# A helical minibinder against a DUF4168 domain

A phenylalanine on a short helix was the landmark of this site on the DUF4168 domain-containing protein from Fragilariophycidae. Leading up to it was a long loop that mixed hydrophobic side chains with asparagines, aspartates and arginines.

Target sequence: MEQAYLYRMASTLDMDRIPLVEDPASEKMLKATRGERMKMFCQSMKEIQQLQADHMKKLQRSLHVRRLPDGVNLSDPNVMPFLSPKVRAVVEAFPLQAEEIIKKHGLDSDEFQQMLDRAKGNMVFRHRVDKYMKEV

Starting binder, 67 residues: SEARRVLKEARETAKKTGSESLENIANVLELLIDEYEEDGGEDDEVRELLSRFLAFVKSSIEKAEKQ

A model of the two together, with the target as the first chain:
Amino acid sequence: MEQAYLYRMASTLDMDRIPLVEDPASEKMLKATRGERMKMFCQSMKEIQQLQADHMKKLQRSLHVRRLPDGVNLSDPNVMPFLSPKVRAVVEAFPLQAEEIIKKHGLDSDEFQQMLDRAKGNMVFRHRVDKYMKEV
Amino acid sequence: SEARRVLKEARETAKKTGSESLENIANVLELLIDEYEEDGGEDDEVRELLSRFLAFVKSSIEKAEKQ
């Protein structure tokens, strides 16, 4: 049950939409063991999931709705002009704040995305991620 | 209501044409309709936003159908 929530996200605040920022990989990441990178990934994931929940709540309040439909993408250029300034600010802030969380824990966005993609496509890796997520 | 009829048409057209853009536009339209109905139609800003977006959705349906 909780595994589904870790990898299920509304496309509006989807981690796949975090912009790639061209920052050099930190020395900490380059020297990190596999286990240390897993810890960095899981710490980032946990905070980003909280960020997503917080931003989703702001969106629901600003739009006066109880939930957003699955798959809605408020970042679509065809939609963005029709959003209120408050809603637009939330949509635009999420990927930047998620990037800051990833960097805070020592990963760059590229490594984070690679590990996220691996977790989506590899059940063994996903089980390890899920185990670590419970520890952090 | 007219908005929900347009929503149904937008979704049918998006599925028929395979337009991901129109599918997303329909999802946003549903949000705005839900917001309007929850508000009971009393917020002028919500009504204006829905009206403007509804016109955009109708135009998007026509574009998708002309392919």

Every structure and binding effect described here was computed, and none was measured.

In the starting model, the binder's second helix followed the loop, with Ser21 hydrogen-bonded to target Asn78 and Asn24 to target Asn73 and Asp76. From its third helix, Leu49, Phe53 and Phe56 gathered around target Phe82.

## Leucine at 24, valine at 27

The first candidate had leucine in place of Asn24 and valine in place of Asn27, both on the binder's second helix. It was predicted to bind far more weakly than the starting design and could not be placed reliably. Asn24 had hydrogen-bonded to target Asp76 and the Asn73 backbone, while Asn27 lay against target Val72. Leucine cannot make such bonds, a plausible cause, though valine may also have contributed.

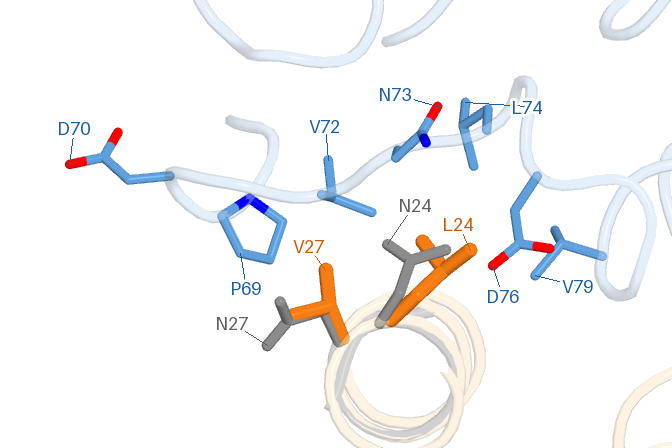
Leu24 and Val27 laid onto the earlier pose near target Val72, Asn73 and Asp76, with old side chains gray, new ones orange and target residues blue. Here and below, any dashes link polar atoms that lie close in one sampled model; the text follows the consensus of the predictions, so the two can differ.

## Phenylalanine at 30, leucine at 45

When phenylalanine was introduced in place of Glu30 on the second helix, with leucine in place of Glu45 on the third, predicted binding declined sharply. No dependable pose emerged. Neither glutamate had touched the target consistently, so lost contacts did not explain it.

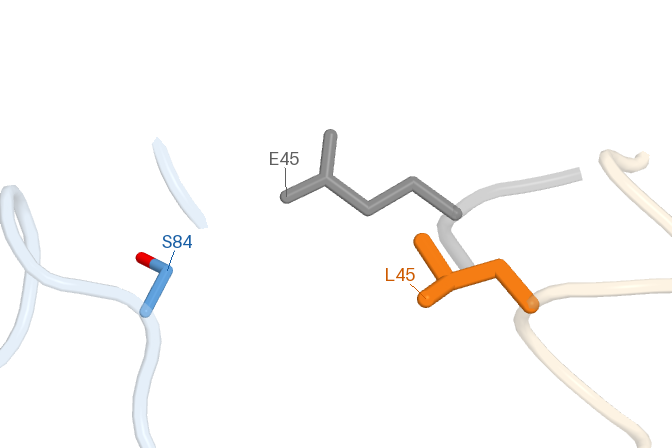
Leucine in place of Glu45, laid onto the earlier pose near target Ser84.

## Proline at 56

With proline in place of Phe56, binding would probably be severely compromised. The ring had rested against target Asn78 and Phe82, and the new complex had no settled arrangement. Proline lacks a backbone amide hydrogen, so it may have distorted the third helix as well as removing that surface.

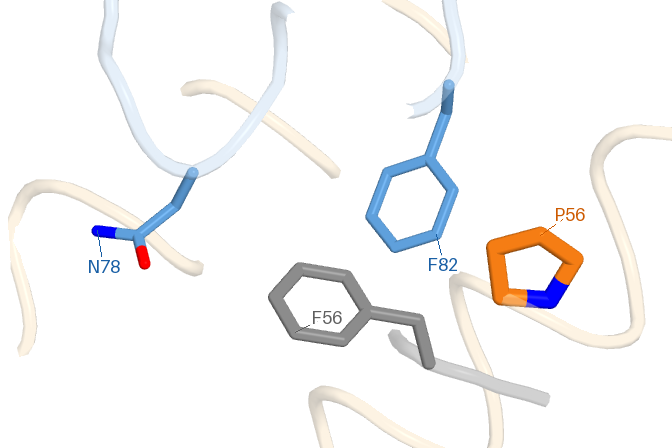
Proline in place of Phe56, with target Asn78 and Phe82.

## Phenylalanine at 32

Versus the starting design, phenylalanine in place of Leu32 was predicted to bind better. The leucine, on the second helix, had made no lasting target contact, whereas the ring reached target Phe82. The larger side chain presumably extended the hydrophobic surface around that residue. This became the best design so far.

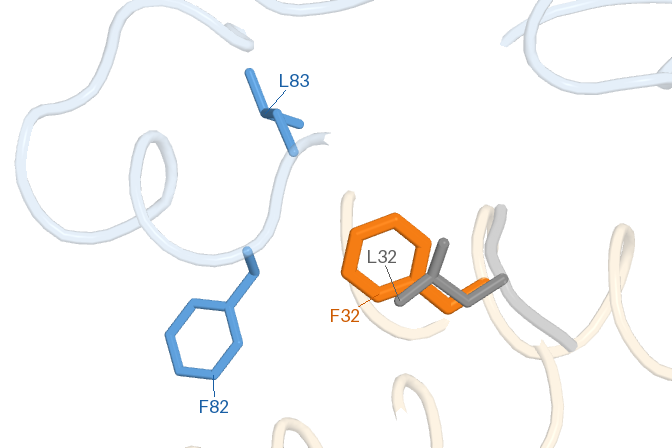
Phenylalanine in place of Leu32, with target Phe82 and Leu83.

## Leucine at 56

The next candidate, with leucine in place of Phe56, was expected to bind more weakly than the best design so far. Leucine still met target Phe82 but no longer Asn78. On the binder's second helix, Asn27 left target Val72, and Leu31 and Glu35 left target Leu63. In this setting, the smaller side chain seemed to alter the seating of the whole binder.

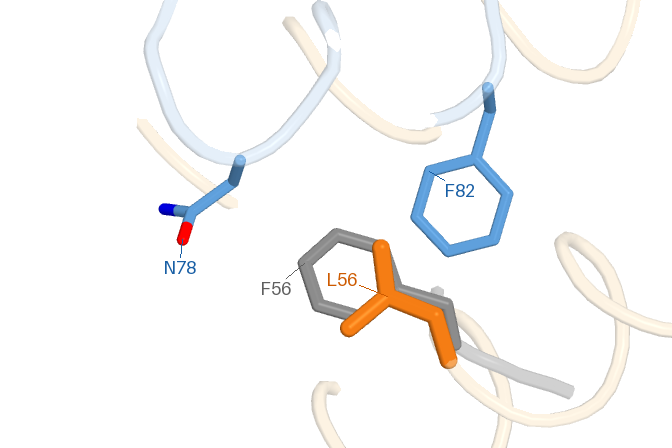
Leucine in place of Phe56, with target Asn78 and Phe82.

## Glutamine at 30 and 56

When glutamines went in place of Glu30 and Phe56, predicted binding declined. Position 30 gave up a marginal contact with target Pro69, and Gln56 kept target Phe82 but lost Asn78. The second helix shed the same contacts as it had with Leu56, suggesting that removal of the ring was the shared cause.

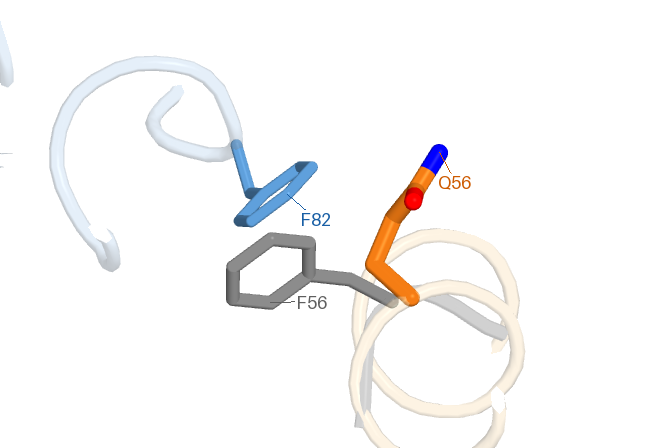
Glutamine in place of Phe56 beside target Phe82, with the old binder laid onto the new pose.

## Threonine at 28, phenylalanine at 49

Threonine in place of Val28, together with phenylalanine in place of Leu49, would probably weaken binding greatly. Val28 had sat against target Val79 and Leu49 against target Phe82. Another large ring there might have caused crowding, but the pose was too uncertain to tell.

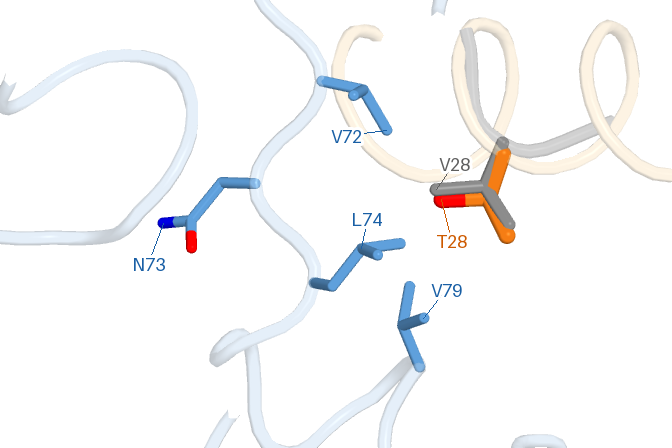
Threonine in place of Val28, with target Val72, Asn73, Leu74 and Val79.

## Aspartate at 38, glutamate at 52

Versus the best design so far, aspartate in place of Glu38 with glutamate in place of Arg52 was predicted to bind far worse. Glu38 had only grazed target His64, while Arg52, on the third helix, had leaned on target Phe82. Arginine can lie favorably against an aromatic ring, and a short acid is a poor stand-in. Without a credible pose, however, neither substitution could be singled out.

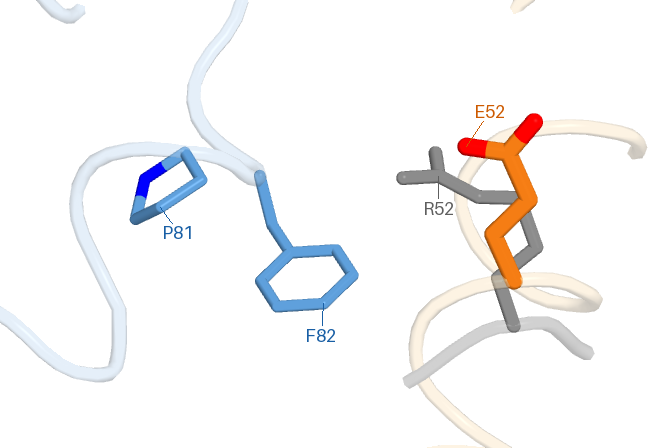
Glutamate in place of Arg52, with target Pro81 and Phe82.

## Asparagine at 31, leucine at 53

A candidate carrying asparagine in place of Leu31 and leucine in place of Phe53 was computed to bind far more weakly, with no clear placement. Leu31 had nestled among target Leu63, Val65, Leu68 and Pro69, a greasy patch ill suited to an amide. Phe53 had touched target Phe82, so both helices surrendered hydrophobic surface at once.

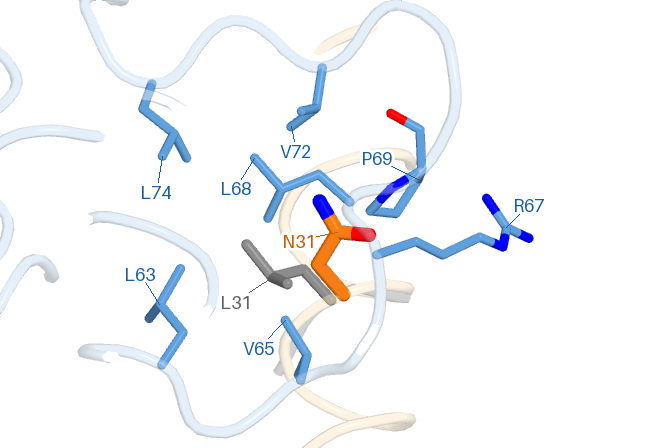
Asparagine in place of Leu31, laid onto the earlier pose among target Leu63, Val65, Leu68 and Pro69.

## Phenylalanine at 24, tyrosine at 31

When phenylalanine was put in place of Asn24 and tyrosine in place of Leu31, modelled binding fell steeply and the pose became unreliable. Phenylalanine could not replace the hydrogen bonds to target Asn73 and Asp76. Tyrosine may also have been too bulky for the patch around target Val65 and Pro69.

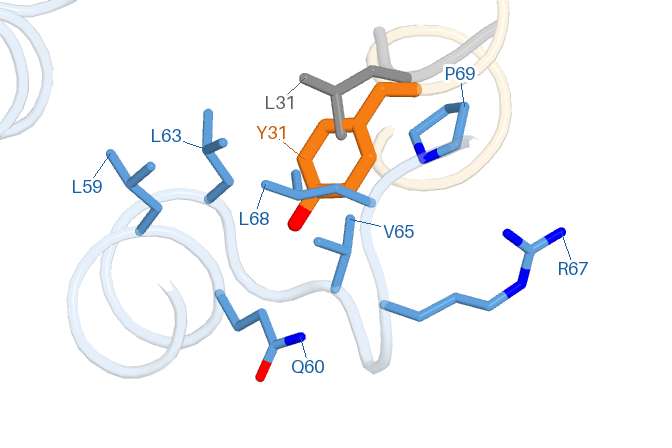
Tyrosine in place of Leu31, laid onto the earlier pose near target Leu63, Val65 and Pro69.

## Threonine at 28, histidine at 49

With threonine in place of Val28 and histidine in place of Leu49, binding would probably be improved. Threonine, similar in shape to valine, stayed against target Val79. Histidine traded leucine's packing against target Phe82 for a hydrogen bond to that residue's backbone. Binder Ser21 bonded to target Asn78, Ile25 settled against the same asparagine and Leu31 reached target Leu74, although Arg52 left target Phe82.

This candidate differed from the earlier Thr28 candidate only at position 49, so histidine suited that spot much better than phenylalanine, perhaps by satisfying a backbone polar group. Whether threonine itself helped remained unknown. Both substitutions were carried forward.

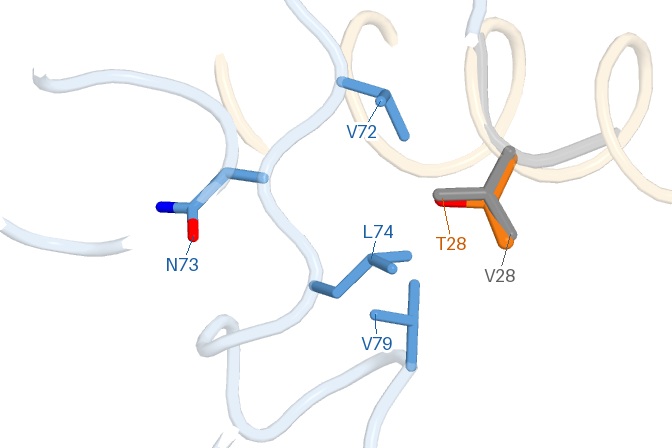
Threonine in place of Val28, with target Val72, Asn73, Leu74 and Val79.

## Serine at 32, tryptophan at 35

Versus the best design so far, serine in place of Phe32 with tryptophan in place of Glu35 was expected to bind far worse. Phe32 had met target Phe82, and Glu35 target Leu63. Serine probably left a gap and tryptophan may have been hard to accommodate, but no trustworthy pose was available to check.

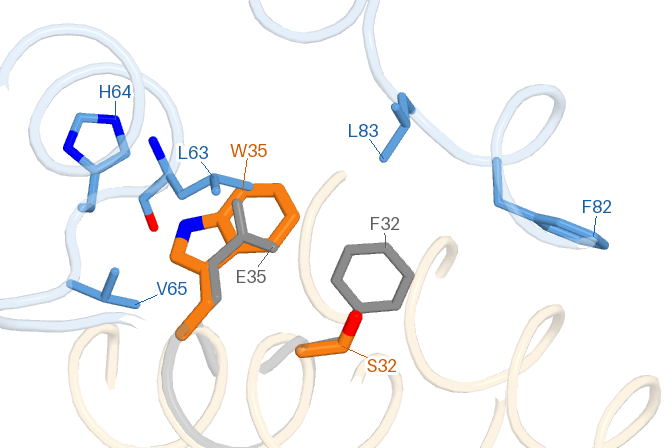
Ser32 and Trp35 laid onto the earlier pose near target Leu63, His64, Val65 and Phe82.

## Arginine at 32, phenylalanine at 46

The candidate with arginine in place of Phe32 and phenylalanine in place of Val46 was predicted to bind far more weakly, and its position was unresolved. Val46, on the third helix, had made no regular target contact. Arginine brought a charge to where a ring had met target Phe82, the more obvious liability, though it was not tested alone.

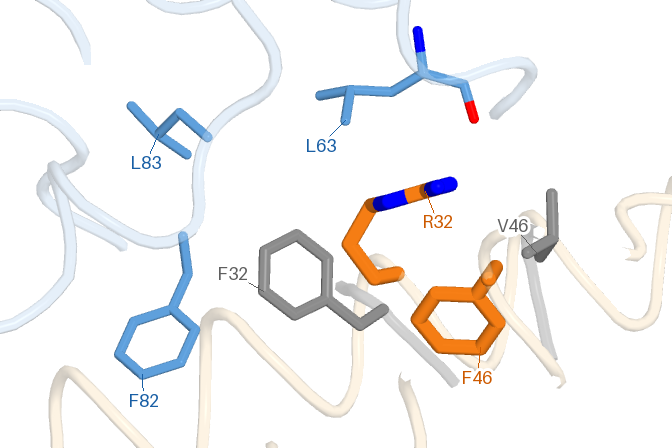
Arg32 and Phe46 laid onto the earlier pose near target Leu63, Phe82 and Leu83.

## Methionine at 35, tryptophan at 53

When methionine was introduced in place of Glu35 and tryptophan in place of Phe53, predicted binding dropped heavily. Yet both touched more of the target: methionine added Val65 to Leu63, and tryptophan added Asn78 and Val79 to Phe82. Binder Asn27 gained target Gly71, and His49 and Arg52 gained packing against target Phe82. Meanwhile, binder Ser21 and Ile25 lost target Asn78, and Leu31 lost target Leu74. The bulky indole may have displaced the second helix, at a cost the new contacts did not repay.

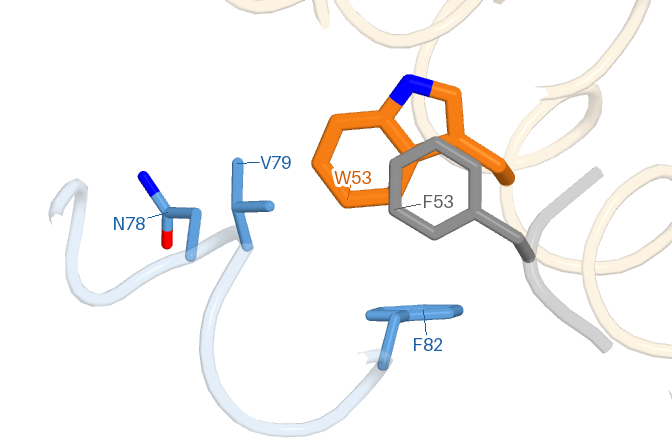
Tryptophan in place of Phe53, with target Asn78, Val79 and Phe82.

## Histidine at 27, methionine at 30

Histidine in place of Asn27, along with methionine in place of Glu30, would probably compromise binding badly. The original residues had lain against target Val72 and Pro69, respectively. That stretch of loop may leave little room for a ring, but the model offered no firm pose to confirm it.

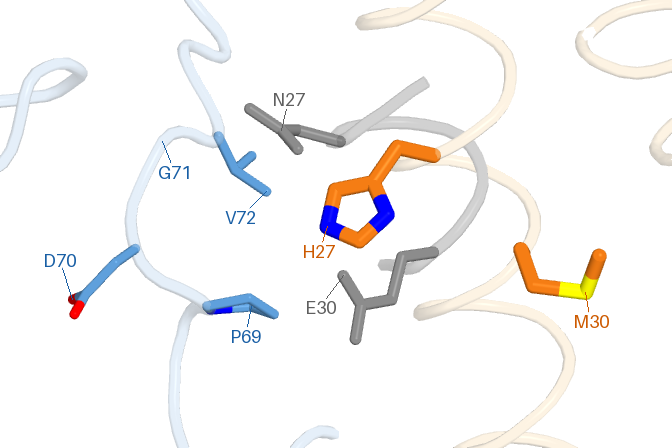
His27 and Met30, with target Pro69, Asp70, Gly71 and Val72.

## Methionine at 24, leucine at 25

Versus the best design so far, methionine in place of Asn24 with leucine in place of Ile25 was computed to bind far worse. Methionine touched target Asn73, Asp76 and Val79 but made none of asparagine's hydrogen bonds. Leu25 only brushed target Asn78 and Val79. Binder Ser21 lost its bond to target Asn78 and Asn27 left target Val72, while Leu31 gained target Leu68 and Arg52 target Phe82. Packing apparently could not replace the polar network.

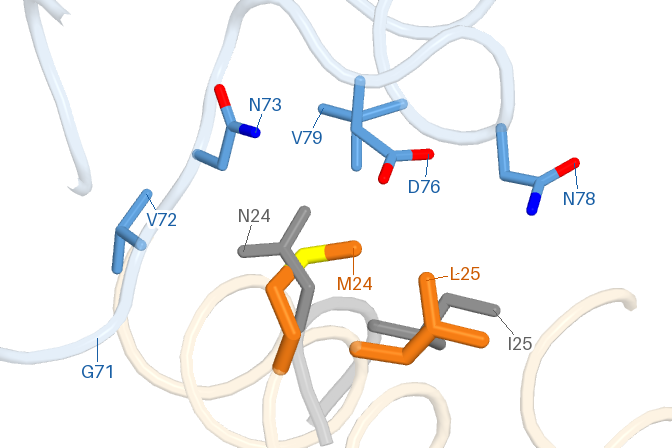
Met24 and Leu25, with target Asn73, Asp76, Asn78 and Val79.

## Lysine at 12

A candidate with lysine in place of Glu12 was predicted to bind about as strongly as the best design so far. Neither side chain engaged the target from this spot on the first helix, which probably explains why reversing the charge mattered little. The substitution was not kept.

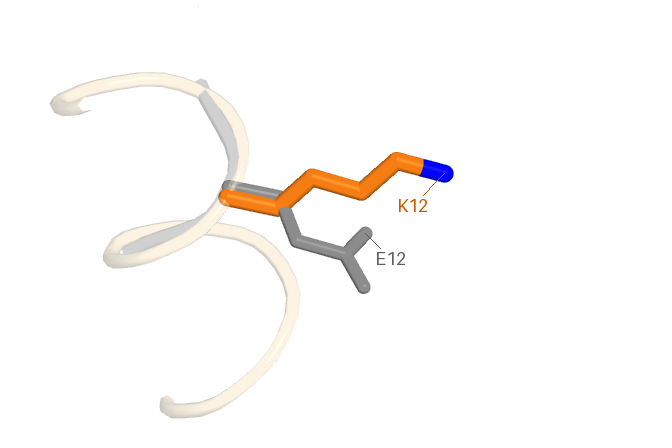
Lysine in place of Glu12, with no target residue close enough to be drawn.

## Serine at 36, leucine at 56

When serine went in place of Tyr36 and leucine in place of Phe56, predicted binding improved, and both were carried forward. Position 36, on the second helix, had no stable target contact before or after, and Leu56 stayed against target Phe82. The binder shifted, however. Its Asn27 left target Val72 to lie against Gly71 and hydrogen-bond to that backbone, Thr28 moved from target Val79 to Val72, and Ile25 left target Asn78.

Leu56 had been unfavorable earlier, without Thr28, His49 or Ser36. Its effect therefore seemed to depend on its surroundings, and neither new substitution could take the credit alone.

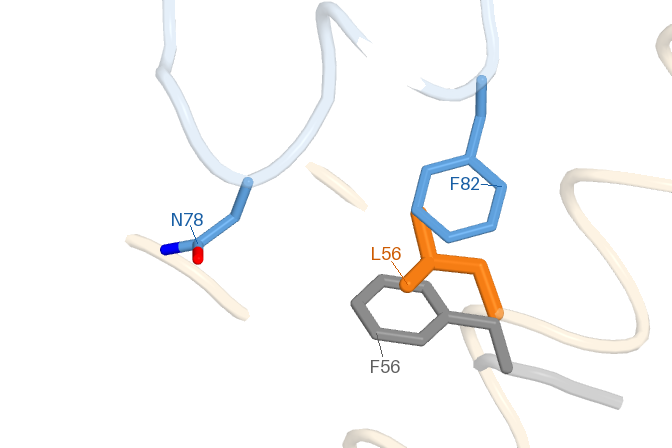
Leucine in place of Phe56, with target Asn78 and Phe82.

## Methionine at 56

With methionine in place of Leu56, binding would probably be much weaker. Leucine had rested against target Phe82, whereas the methionine candidate could not be positioned with any certainty. Hydrophobicity alone was apparently insufficient, perhaps because the flexible, unbranched chain offered a less defined surface.

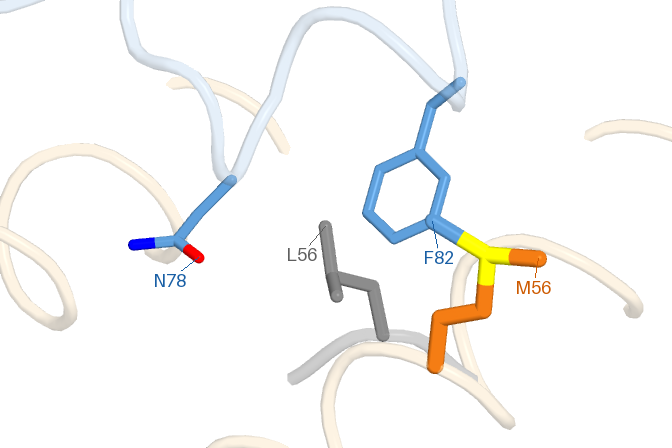
Methionine in place of Leu56, with target Asn78 and Phe82.

## The resulting design

The best design overall carried Thr28, Phe32, Ser36, His49 and Leu56. It was predicted to bind far better than the start, with a confidently modelled interface.

Final sequence: SEARRVLKEARETAKKTGSESLENIANTLELFIDESEEDGGEDDEVREHLSRFLALVKSSIEKAEKQ

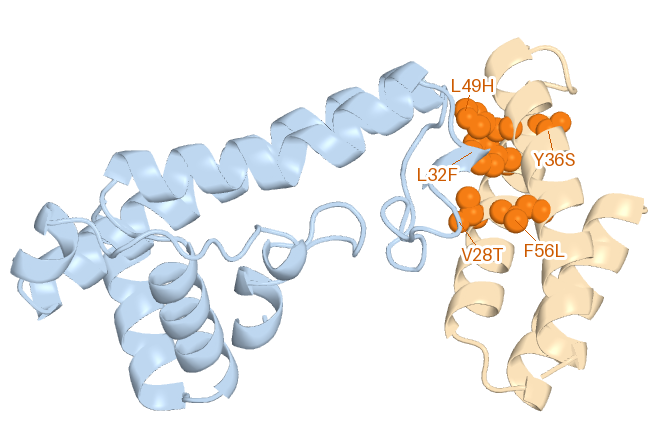
The whole final complex, with the target pale blue, the binder pale orange and side chains that differ from the start as orange spheres.

## What this target wants from a binder

The predictions favored well-fitted hydrophobic side chains against the target's nonpolar surface. In the final model, binder Phe53 met target Val79, Phe82 and Leu83, and Leu56 met target Phe82. Binder Leu31 covered target Val65 and Pro69, Thr28 touched target Val72, and Phe32, the only substitution to help on its own, now lay against target Leu63.

Around that core, they favored hydrogen-bonding side chains. Binder Ser21 bonded to target Asn78, Asn24 to target Asn73 and Asp76, and Asn27 to the target Gly71 backbone. Binder His49 and Arg52 now bonded to the backbones of target Ser84 and Phe82, respectively. Acids completed the rim, with binder Glu35 and Glu38 forming salt bridges to target Arg66, Asp43 bonding to target His64 and Glu45 to target Ser84.

The predictions disfavored candidates with hydrophobic residues at binder position 24, polar ones at 31 or 32, phenylalanine at 49 or tryptophan at 53, although all of these came paired with other substitutions. At 56, proline and methionine each fared poorly alone, and the choice between phenylalanine and leucine depended on the rest of the design. Added bulk was generally unfavorable where it came at the expense of the hydrogen bonds along the target's loop.